Nanobody edits at the surface of a DUF4325 protein

The binder covers a patch of helices, an adjoining loop and a short stretch of strand on a DUF4325 domain-containing protein from Burkholderiales. Nonpolar side chains lie among charged ones on this surface. All structures and binding effects here are computed rather than measured, and they may be mistaken.

Target sequence: MVNIHIKDLVPSASSYADGEVIFKLISEKVAAGEDVVVSFKEIPATPSAFINSAFVRLLEVTSIQNIQQHLKIVDSTKFINDLIKSRLLFASTRH

Starting nanobody: EVQLVESGGGLVQAGGSLRLSCVASGITKLSTFAAWYRQPPGNERDWVATIIRRVTANADSVKGRFTVSRDNAKNTLYLQMNSLEPEDTATYYCWDTIKRIWGQGTLVTVSS

Predicted structure:
């Protein structure tokens, strides 16, 4: 099990580049079925650009089922949780 | 007060190599969570590579060409840059992710 705190890894949770850091740190582990916990502690808001590059991009390397089973988001607001879920669902159903 | 100091930048021909270094000044050590960013002329600062203790991650644009490493005895962060291309021209910055401080930057210019 891997635990990361976004605030400890990137200057802010606000850009595509910030999300790319998170993606590169978690993507192989989630794809391999390792449990990964990502904390939004001290991050009250984040734009969709960050969400897309960090989490939605996981669909490039693994299935939505594997993401749902092995990626856990904690310390996040309901708005952030809903944004992540809606962006992942939308992306996973697109051909 | 802690400052990060980058060195090793300069002018190099395409295909060449450079090794950048980053050290912390003062009595504190560079954190074991650290990163390299770069800012090409006229553009935003982009992520290059991150090291977390012994684990590393790189941006796609530098995959296979750049390697981040840390010498714990010297408290120094390195970026080995191989197969340099003109698009690698930028000011390179060291970032301490725990202390949340930037270095002043070192310019790398890659000529064709």

Numbering runs sequentially along each chain, with no antibody scheme. Target residues are always marked as such, and all others belong to the binder. At the start, Phe33, Ile52 and Thr97 gather around target Leu9, while Tyr37, Trp95, Arg100 and Trp102 surround target Pro11. Trp47, Ala57 and Asp60 meet the helix bearing target Lys24. Each step is made on the best design so far and compared with it.

Q: Is Val55→Met together with Asn58→Gly, both in CDR2, a neutral change as far as binding goes?

A: No, the pair is predicted to be highly beneficial, and both edits are kept. Val55 has no lasting contact with the target, whereas the longer methionine just reaches target Leu25 and Lys29. Position 58 grazes target Lys24 before and after. Such light contacts hardly explain the gain, and neither edit can be credited alone.

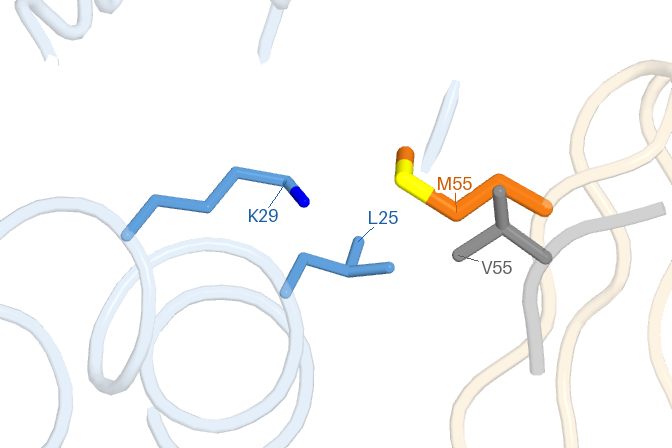
Val55→Met beside target Leu25 and Lys29, with the old side chain gray, the new one orange and target residues blue. Throughout, dashed lines are the polar contacts of just the one model drawn; the description keeps to bonds found in a majority of the models.

Q: What does Thr97→Gly in CDR3 do to the strength of the complex?

A: It weakens the modelled complex, so Thr97 stays. Threonine hydrogen-bonds to the backbone of target Asp8 and rests against target Leu9, while glycine only brushes target Asp8. Phe33 also loses its packing against target Asp8, and Ile52 against target Leu9 and Leu25. In this design, threonine seems to help seat its neighbours.

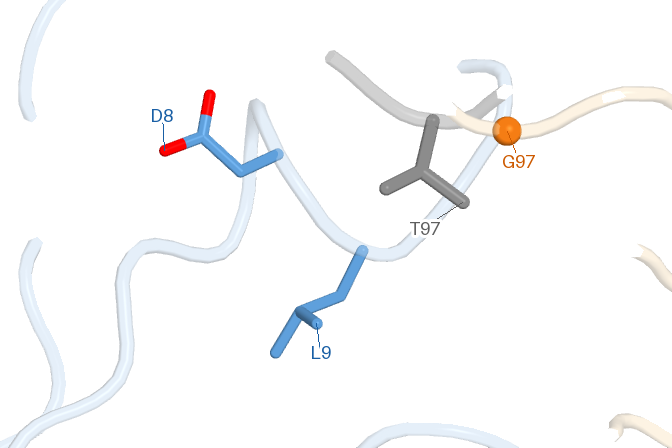
Thr97→Gly with target Asp8 and Leu9.

Q: Does Met55→Gln in CDR2 make the binder stick better to the target?

A: No, predicted binding stays roughly where it was, and Met55 is retained. Glutamine replaces methionine's glancing contacts with packing against target Leu25 and a hydrogen bond to its backbone. The cost of taking a polar amide out of water may cancel what that bond earns.

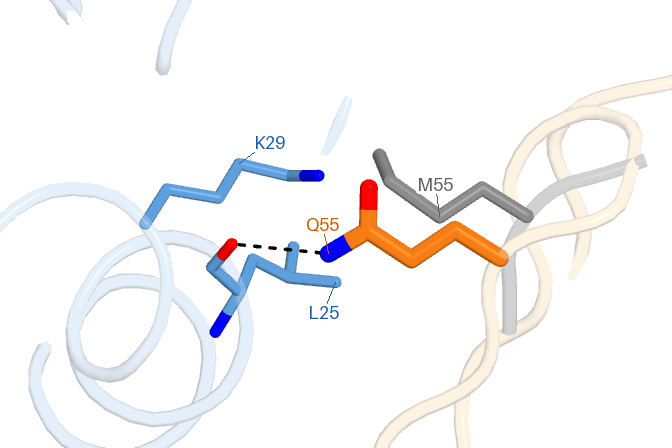
Met55→Gln with target Leu25 and Lys29.

Q: What is Ile98→Phe in CDR3 likely to do to binding?

A: It is predicted to diminish it sharply, and the edit is dropped. Both side chains lie against target Asp8, so the contacts leave the loss unexplained. Possibly a broad, rigid ring suits this spot less well than a branched aliphatic chain.

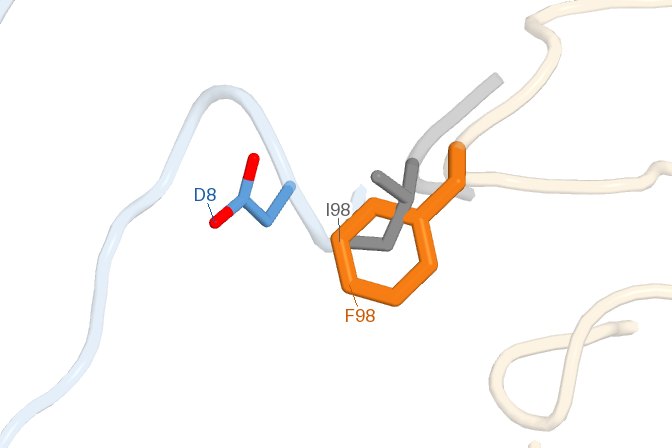
Ile98→Phe with target Asp8.

Q: Is Phe33→Ala in CDR1 neutral for binding?

A: No, the computed benefit is large, and Ala33 joins the best design so far. The phenyl ring presses against target Asp8 and Leu9, which alanine scarcely reaches. Met55 now settles against target Val2 and Lys29, although Ile52 loses its packing with target Leu25 and Trp102 with target Pro11. Removing bulk may let the whole binder sit more comfortably.

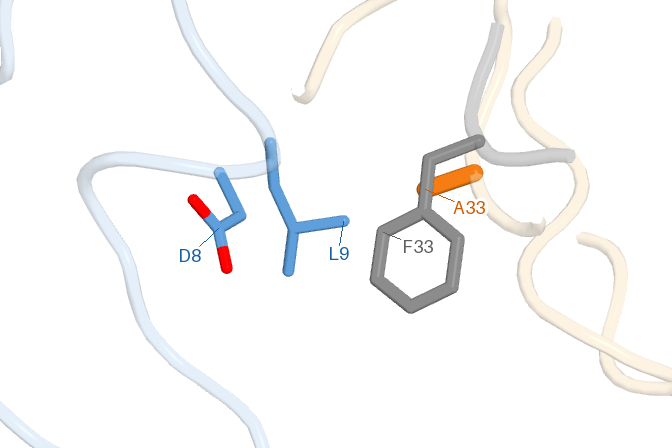
Phe33→Ala with target Asp8 and Leu9.

Q: What do Ile52→Leu in CDR2 and Thr97→Lys in CDR3 together do to the strength of the complex?

A: They are predicted to weaken it greatly, and neither is kept. Beforehand, both positions lean on target Leu9, and Thr97 bonds to the backbone of target Asp8. The variant cannot be placed reliably, so its contacts are unknown. A long, charged lysine could crowd this area, but leucine's different branching could also be responsible.

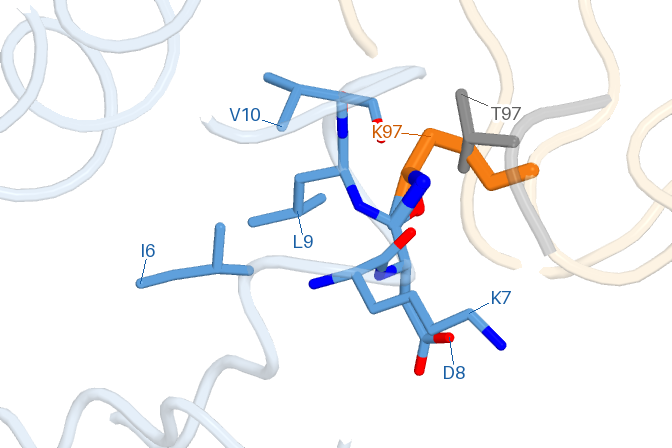
Thr97→Lys with the target stretch from Ile6 to Val10.

Q: Does Thr97→Gly, made on the design carrying Ala33, help the binder stick to the target?

A: Yes, predicted binding improves, and Gly97 is carried forward. Threonine's hydrogen bond and packing give way to faint contact with target Lys7 and Asp8. In exchange, Arg53 bonds to the backbone of target Asn3, and Trp95 reaches target Asp8. Asp60 escapes the like charge of target Glu20, though Trp47 loses its packing there and Arg100 nears the positive charge of target Lys7.

The same edit is unfavourable with Phe33 present, so its effect depends on position 33. Perhaps the binder can settle into this arrangement only when both side chains are small.

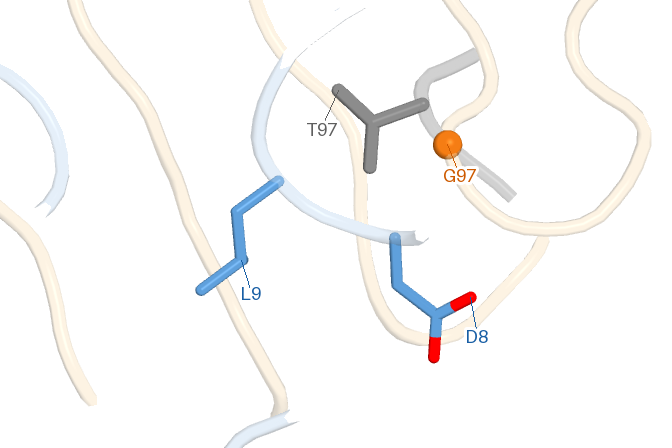
Thr97→Gly with target Asp8 and Leu9.

Q: What are Thr50→Asp in CDR2 and Arg100→Glu in CDR3 likely to do to binding?

A: The expected result is a steep loss, so both are discarded. Thr50 skims target Leu9, Val21 and Leu25, and Arg100 hydrogen-bonds to the backbone of target Lys7, Val10 and Pro11. No dependable structure emerges for the variant. Aspartate would put charge beside nonpolar groups, and glutamate's side chain cannot donate arginine's hydrogen bonds, so either could hurt.

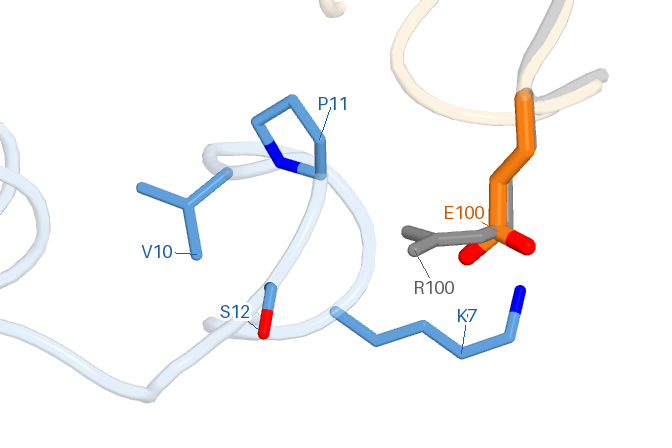
Arg100→Glu laid onto the earlier design's pose, with target Lys7, Val10, Pro11 and Ser12.

Q: Is Ala57→Ser in CDR2 a neutral change?

A: No, it is predicted to be very detrimental, and Ala57 stays. Alanine's methyl group nestles against target Lys24 and Leu25, while the serine variant has no trustworthy placement. The added hydroxyl may lose its water without finding a new partner.

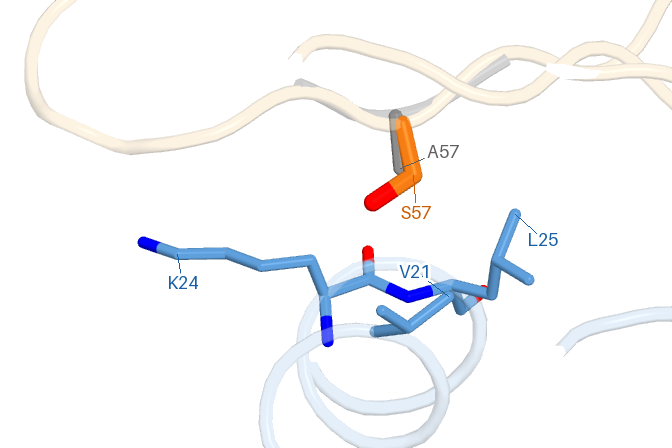
Ala57→Ser laid onto the earlier design's pose, with target Val21, Lys24 and Leu25.

Q: What does Gly58→Tyr in CDR2 do to the strength of the complex?

A: Nothing notable is predicted, so Gly58 remains. Tyrosine, like glycine, only grazes target Lys24, and the charge of Arg100 is no longer close to that of target Lys7. Since such different residues fare alike, position 58 probably has room to spare and adds little directly.

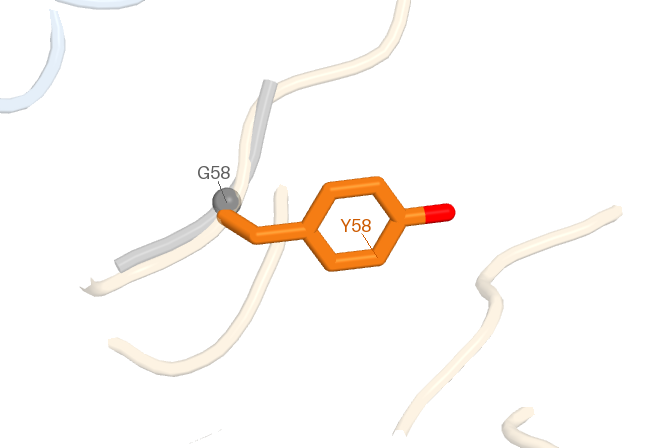
Gly58→Tyr, with no target residue near enough to be drawn.

Q: Do Ala57→Lys and Gly58→Leu, both in CDR2, make the binder stick better?

A: No, computed binding is much worse, and the pair is set aside. The variant's position is too uncertain to assign contacts. Lysine would bring length and positive charge to where alanine meets target Lys24 and Leu25. That makes it the likelier cause, given that position 58 accepts tyrosine, but this step does not separate the edits.

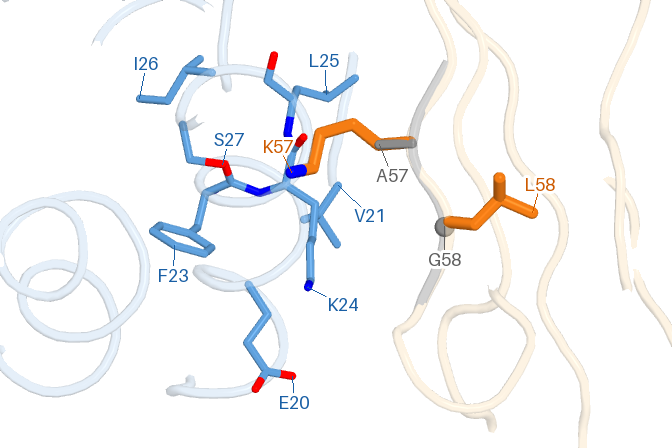
Ala57→Lys and Gly58→Leu laid onto the earlier design's pose, with target residues including Val21, Lys24 and Leu25.

Q: What is Ala57→Trp likely to do to binding?

A: It is expected to reduce it severely, and alanine is retained. Tryptophan keeps the contacts with target Lys24 and Leu25, and adds packing and a backbone hydrogen bond at target Val21. However, the binder shifts, parting Arg53 from target Asn3 and Met55 from target Val2 and Lys29. The ring apparently makes room for itself at the expense of the wider fit.

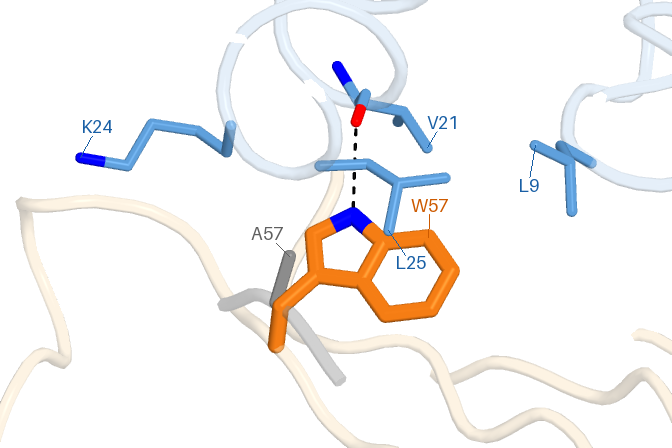
Ala57→Trp with target Leu9, Val21, Lys24 and Leu25.

Q: Is Thr56→Val in CDR2 neutral as far as binding goes?

A: Yes, it is about neutral in the prediction, and Thr56 stays. Swapping a hydroxyl for a methyl preserves the shape, and both residues make only marginal contact with target Leu25. Polarity seems to matter little here.

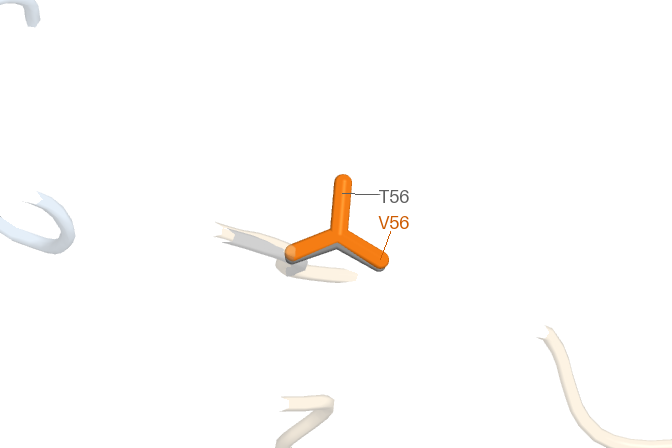
Thr56→Val, with no target residue near enough to be drawn.

Q: What does Thr50→Leu in CDR2 do to the strength of the complex?

A: It greatly weakens the modelled complex and is not kept. Threonine lightly touches target Leu9, Val21 and Leu25, whereas leucine sits firmly against target Leu25, as Ile52 now does too. Meanwhile, Arg100 stops packing against target Lys7. Leucine matches the nonpolar surroundings, but its bulk may disturb how CDR3 is seated.

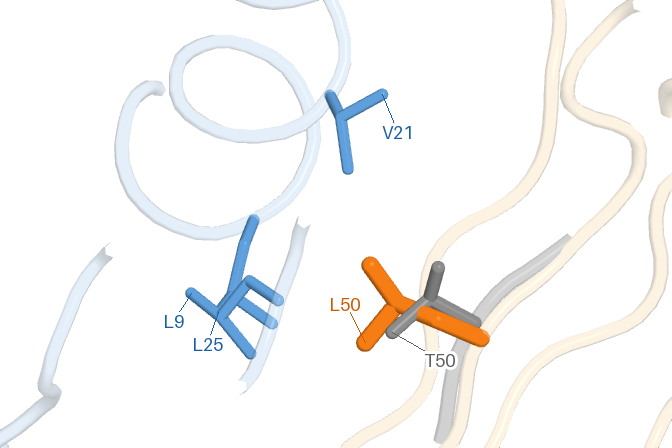
Thr50→Leu with target Leu9, Val21 and Leu25.

Q: Does Arg100→Tyr in CDR3 make the binder hold the target more tightly?

A: No, predicted binding is far poorer, so Arg100 remains. Arginine lies along target Lys7 and Pro11 and bonds to their backbone and that of target Val10. With tyrosine, no convincing bound arrangement is found. A phenol probably cannot replace the guanidinium group's spread of hydrogen-bond donors, even though it removes a positive charge near target Lys7.

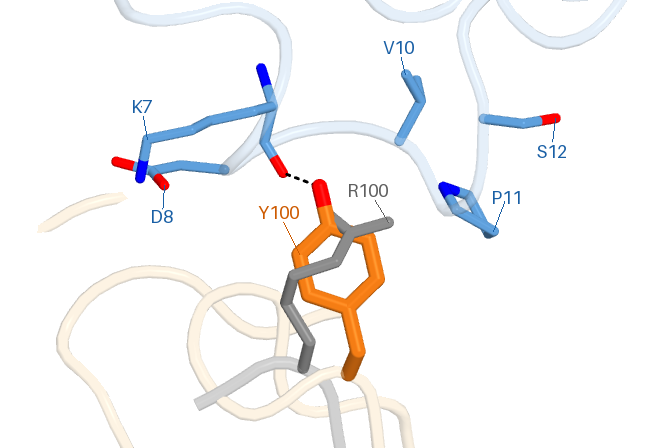
Arg100→Tyr with target Lys7, Asp8, Val10, Pro11 and Ser12.

Q: What is Ala33→Met in CDR1 likely to do to binding?

A: A large drop is predicted, and Ala33 stays. Methionine restores close contact with target Asp8 and Leu9, and Ile52 regains target Leu25. But Arg53 loses its bond to target Asn3, and Met55 leaves target Val2. As with phenylalanine, bulk here seems to hold CDR2 away from the target's strand.

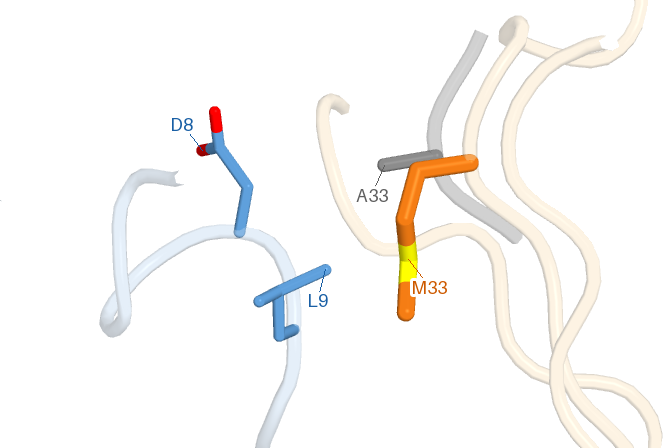
Ala33→Met with target Asp8 and Leu9.

Q: Is Ile52→Val in CDR2 a neutral change for binding?

A: Yes, computed binding is about the same, and Ile52 is retained. Valine keeps the contact with target Leu9 and also meets target Leu25. Both side chains are nonpolar and branch near the backbone, which may be all this spot needs.

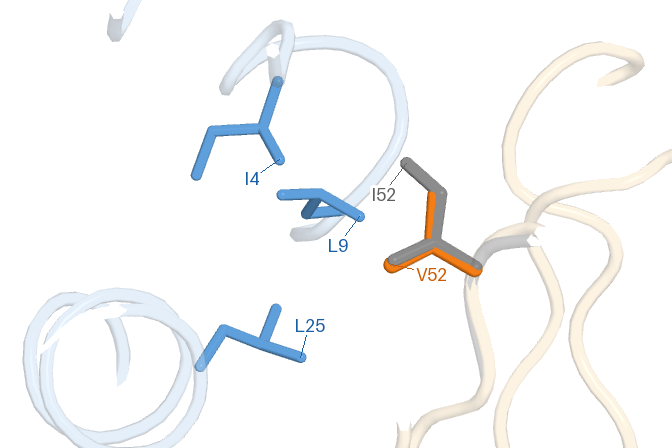
Ile52→Val with target Ile4, Leu9 and Leu25.

Q: What do Ile52→Phe in CDR2 and Trp95→Phe in CDR3 do to the strength of the complex?

A: They are predicted to weaken it, and neither is adopted. Phe52 keeps target Leu9 and adds target Ile4. Trp95 spans target Asp8, Leu9, Val10 and Pro11, but the smaller Phe95 covers only target Val10 and Pro11. Arg53 also loses its bond to target Asn3. Reduced coverage at 95, extra bulk at 52, or both could account for the loss.

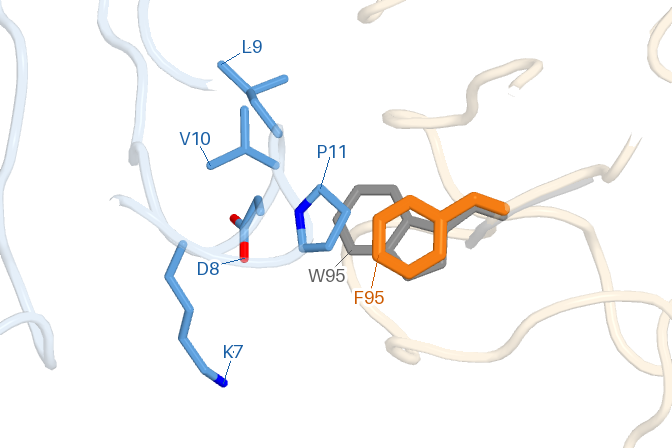
Trp95→Phe with the target stretch from Lys7 to Pro11.

Q: Do Ala57→Pro in CDR2 and Gly97→Asn in CDR3 make the binder stick better?

A: No, modelled binding is much worse, and both are dropped. Proline keeps alanine's packing with target Leu25 but not target Lys24. Asparagine bonds to the backbone of target Leu9, which glycine does not. Trp47 gains target Glu20 and Met55 gains target Leu25, but Ile52, Arg53 and Met55 lose their holds on target Leu9, Asn3 and Val2, respectively. Either larger residue might unsettle the fit.

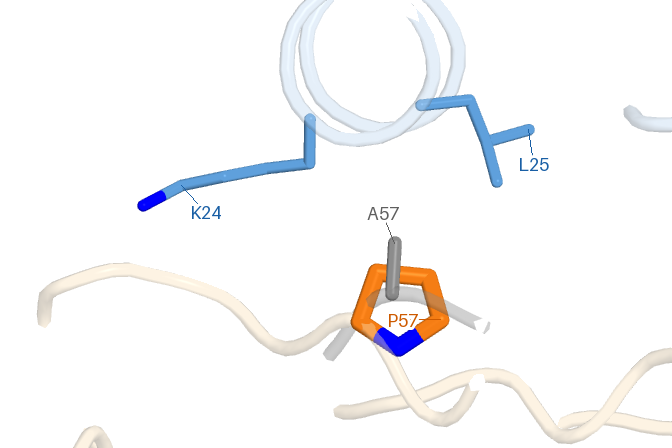
Ala57→Pro with target Lys24 and Leu25.

The best design overall carries Phe33→Ala, Val55→Met, Asn58→Gly and Thr97→Gly. It is predicted to bind far better than the starting nanobody, and its interface is modelled with confidence.

Final sequence: EVQLVESGGGLVQAGGSLRLSCVASGITKLSTAAAWYRQPPGNERDWVATIIRRMTAGADSVKGRFTVSRDNAKNTLYLQMNSLEPEDTATYYCWDGIKRIWGQGTLVTVSS

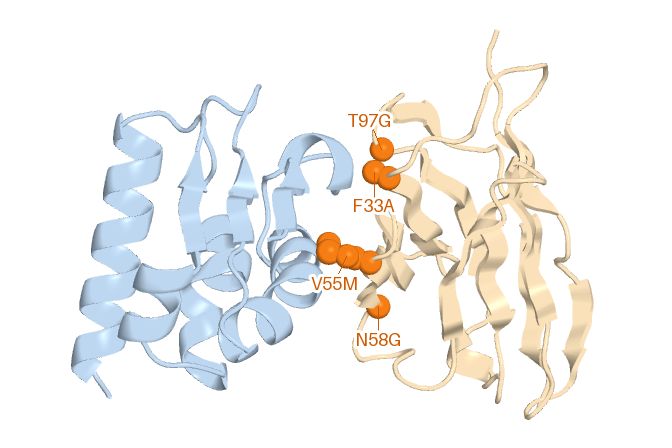
The whole final complex, with the target pale blue, the binder pale orange and the side chains that differ from the start as orange spheres.

The predictions favour a binder that grips the target stretch from Lys7 to Pro11 with arginine's hydrogen-bond donors at 100, isoleucine at 98 and probably tryptophan's broad ring at 95. A compact, branched nonpolar residue at 52 covers target Leu9, and alanine at 57 fits against target Lys24 and Leu25. Arg53 and Met55 reach the target's strand, apparently helped by alanine at 33 and, given that alanine, glycine at 97. The framework adds contacts that no edit tests: Tyr37 and Trp102 on target Pro11, Trp47 on target Val21 and Lys24, and a salt bridge from Asp60 to target Lys24.

The predictions tolerate glutamine at 55, valine at 52 or 56, and tyrosine at 58. They disfavour bulk at 33 or 50, a larger or more polar residue at 57, phenylalanine at 98 and the loss of arginine at 100. On this surface, they tend to favour small side chains at 33, 50 and 57 over larger ones that add local contact.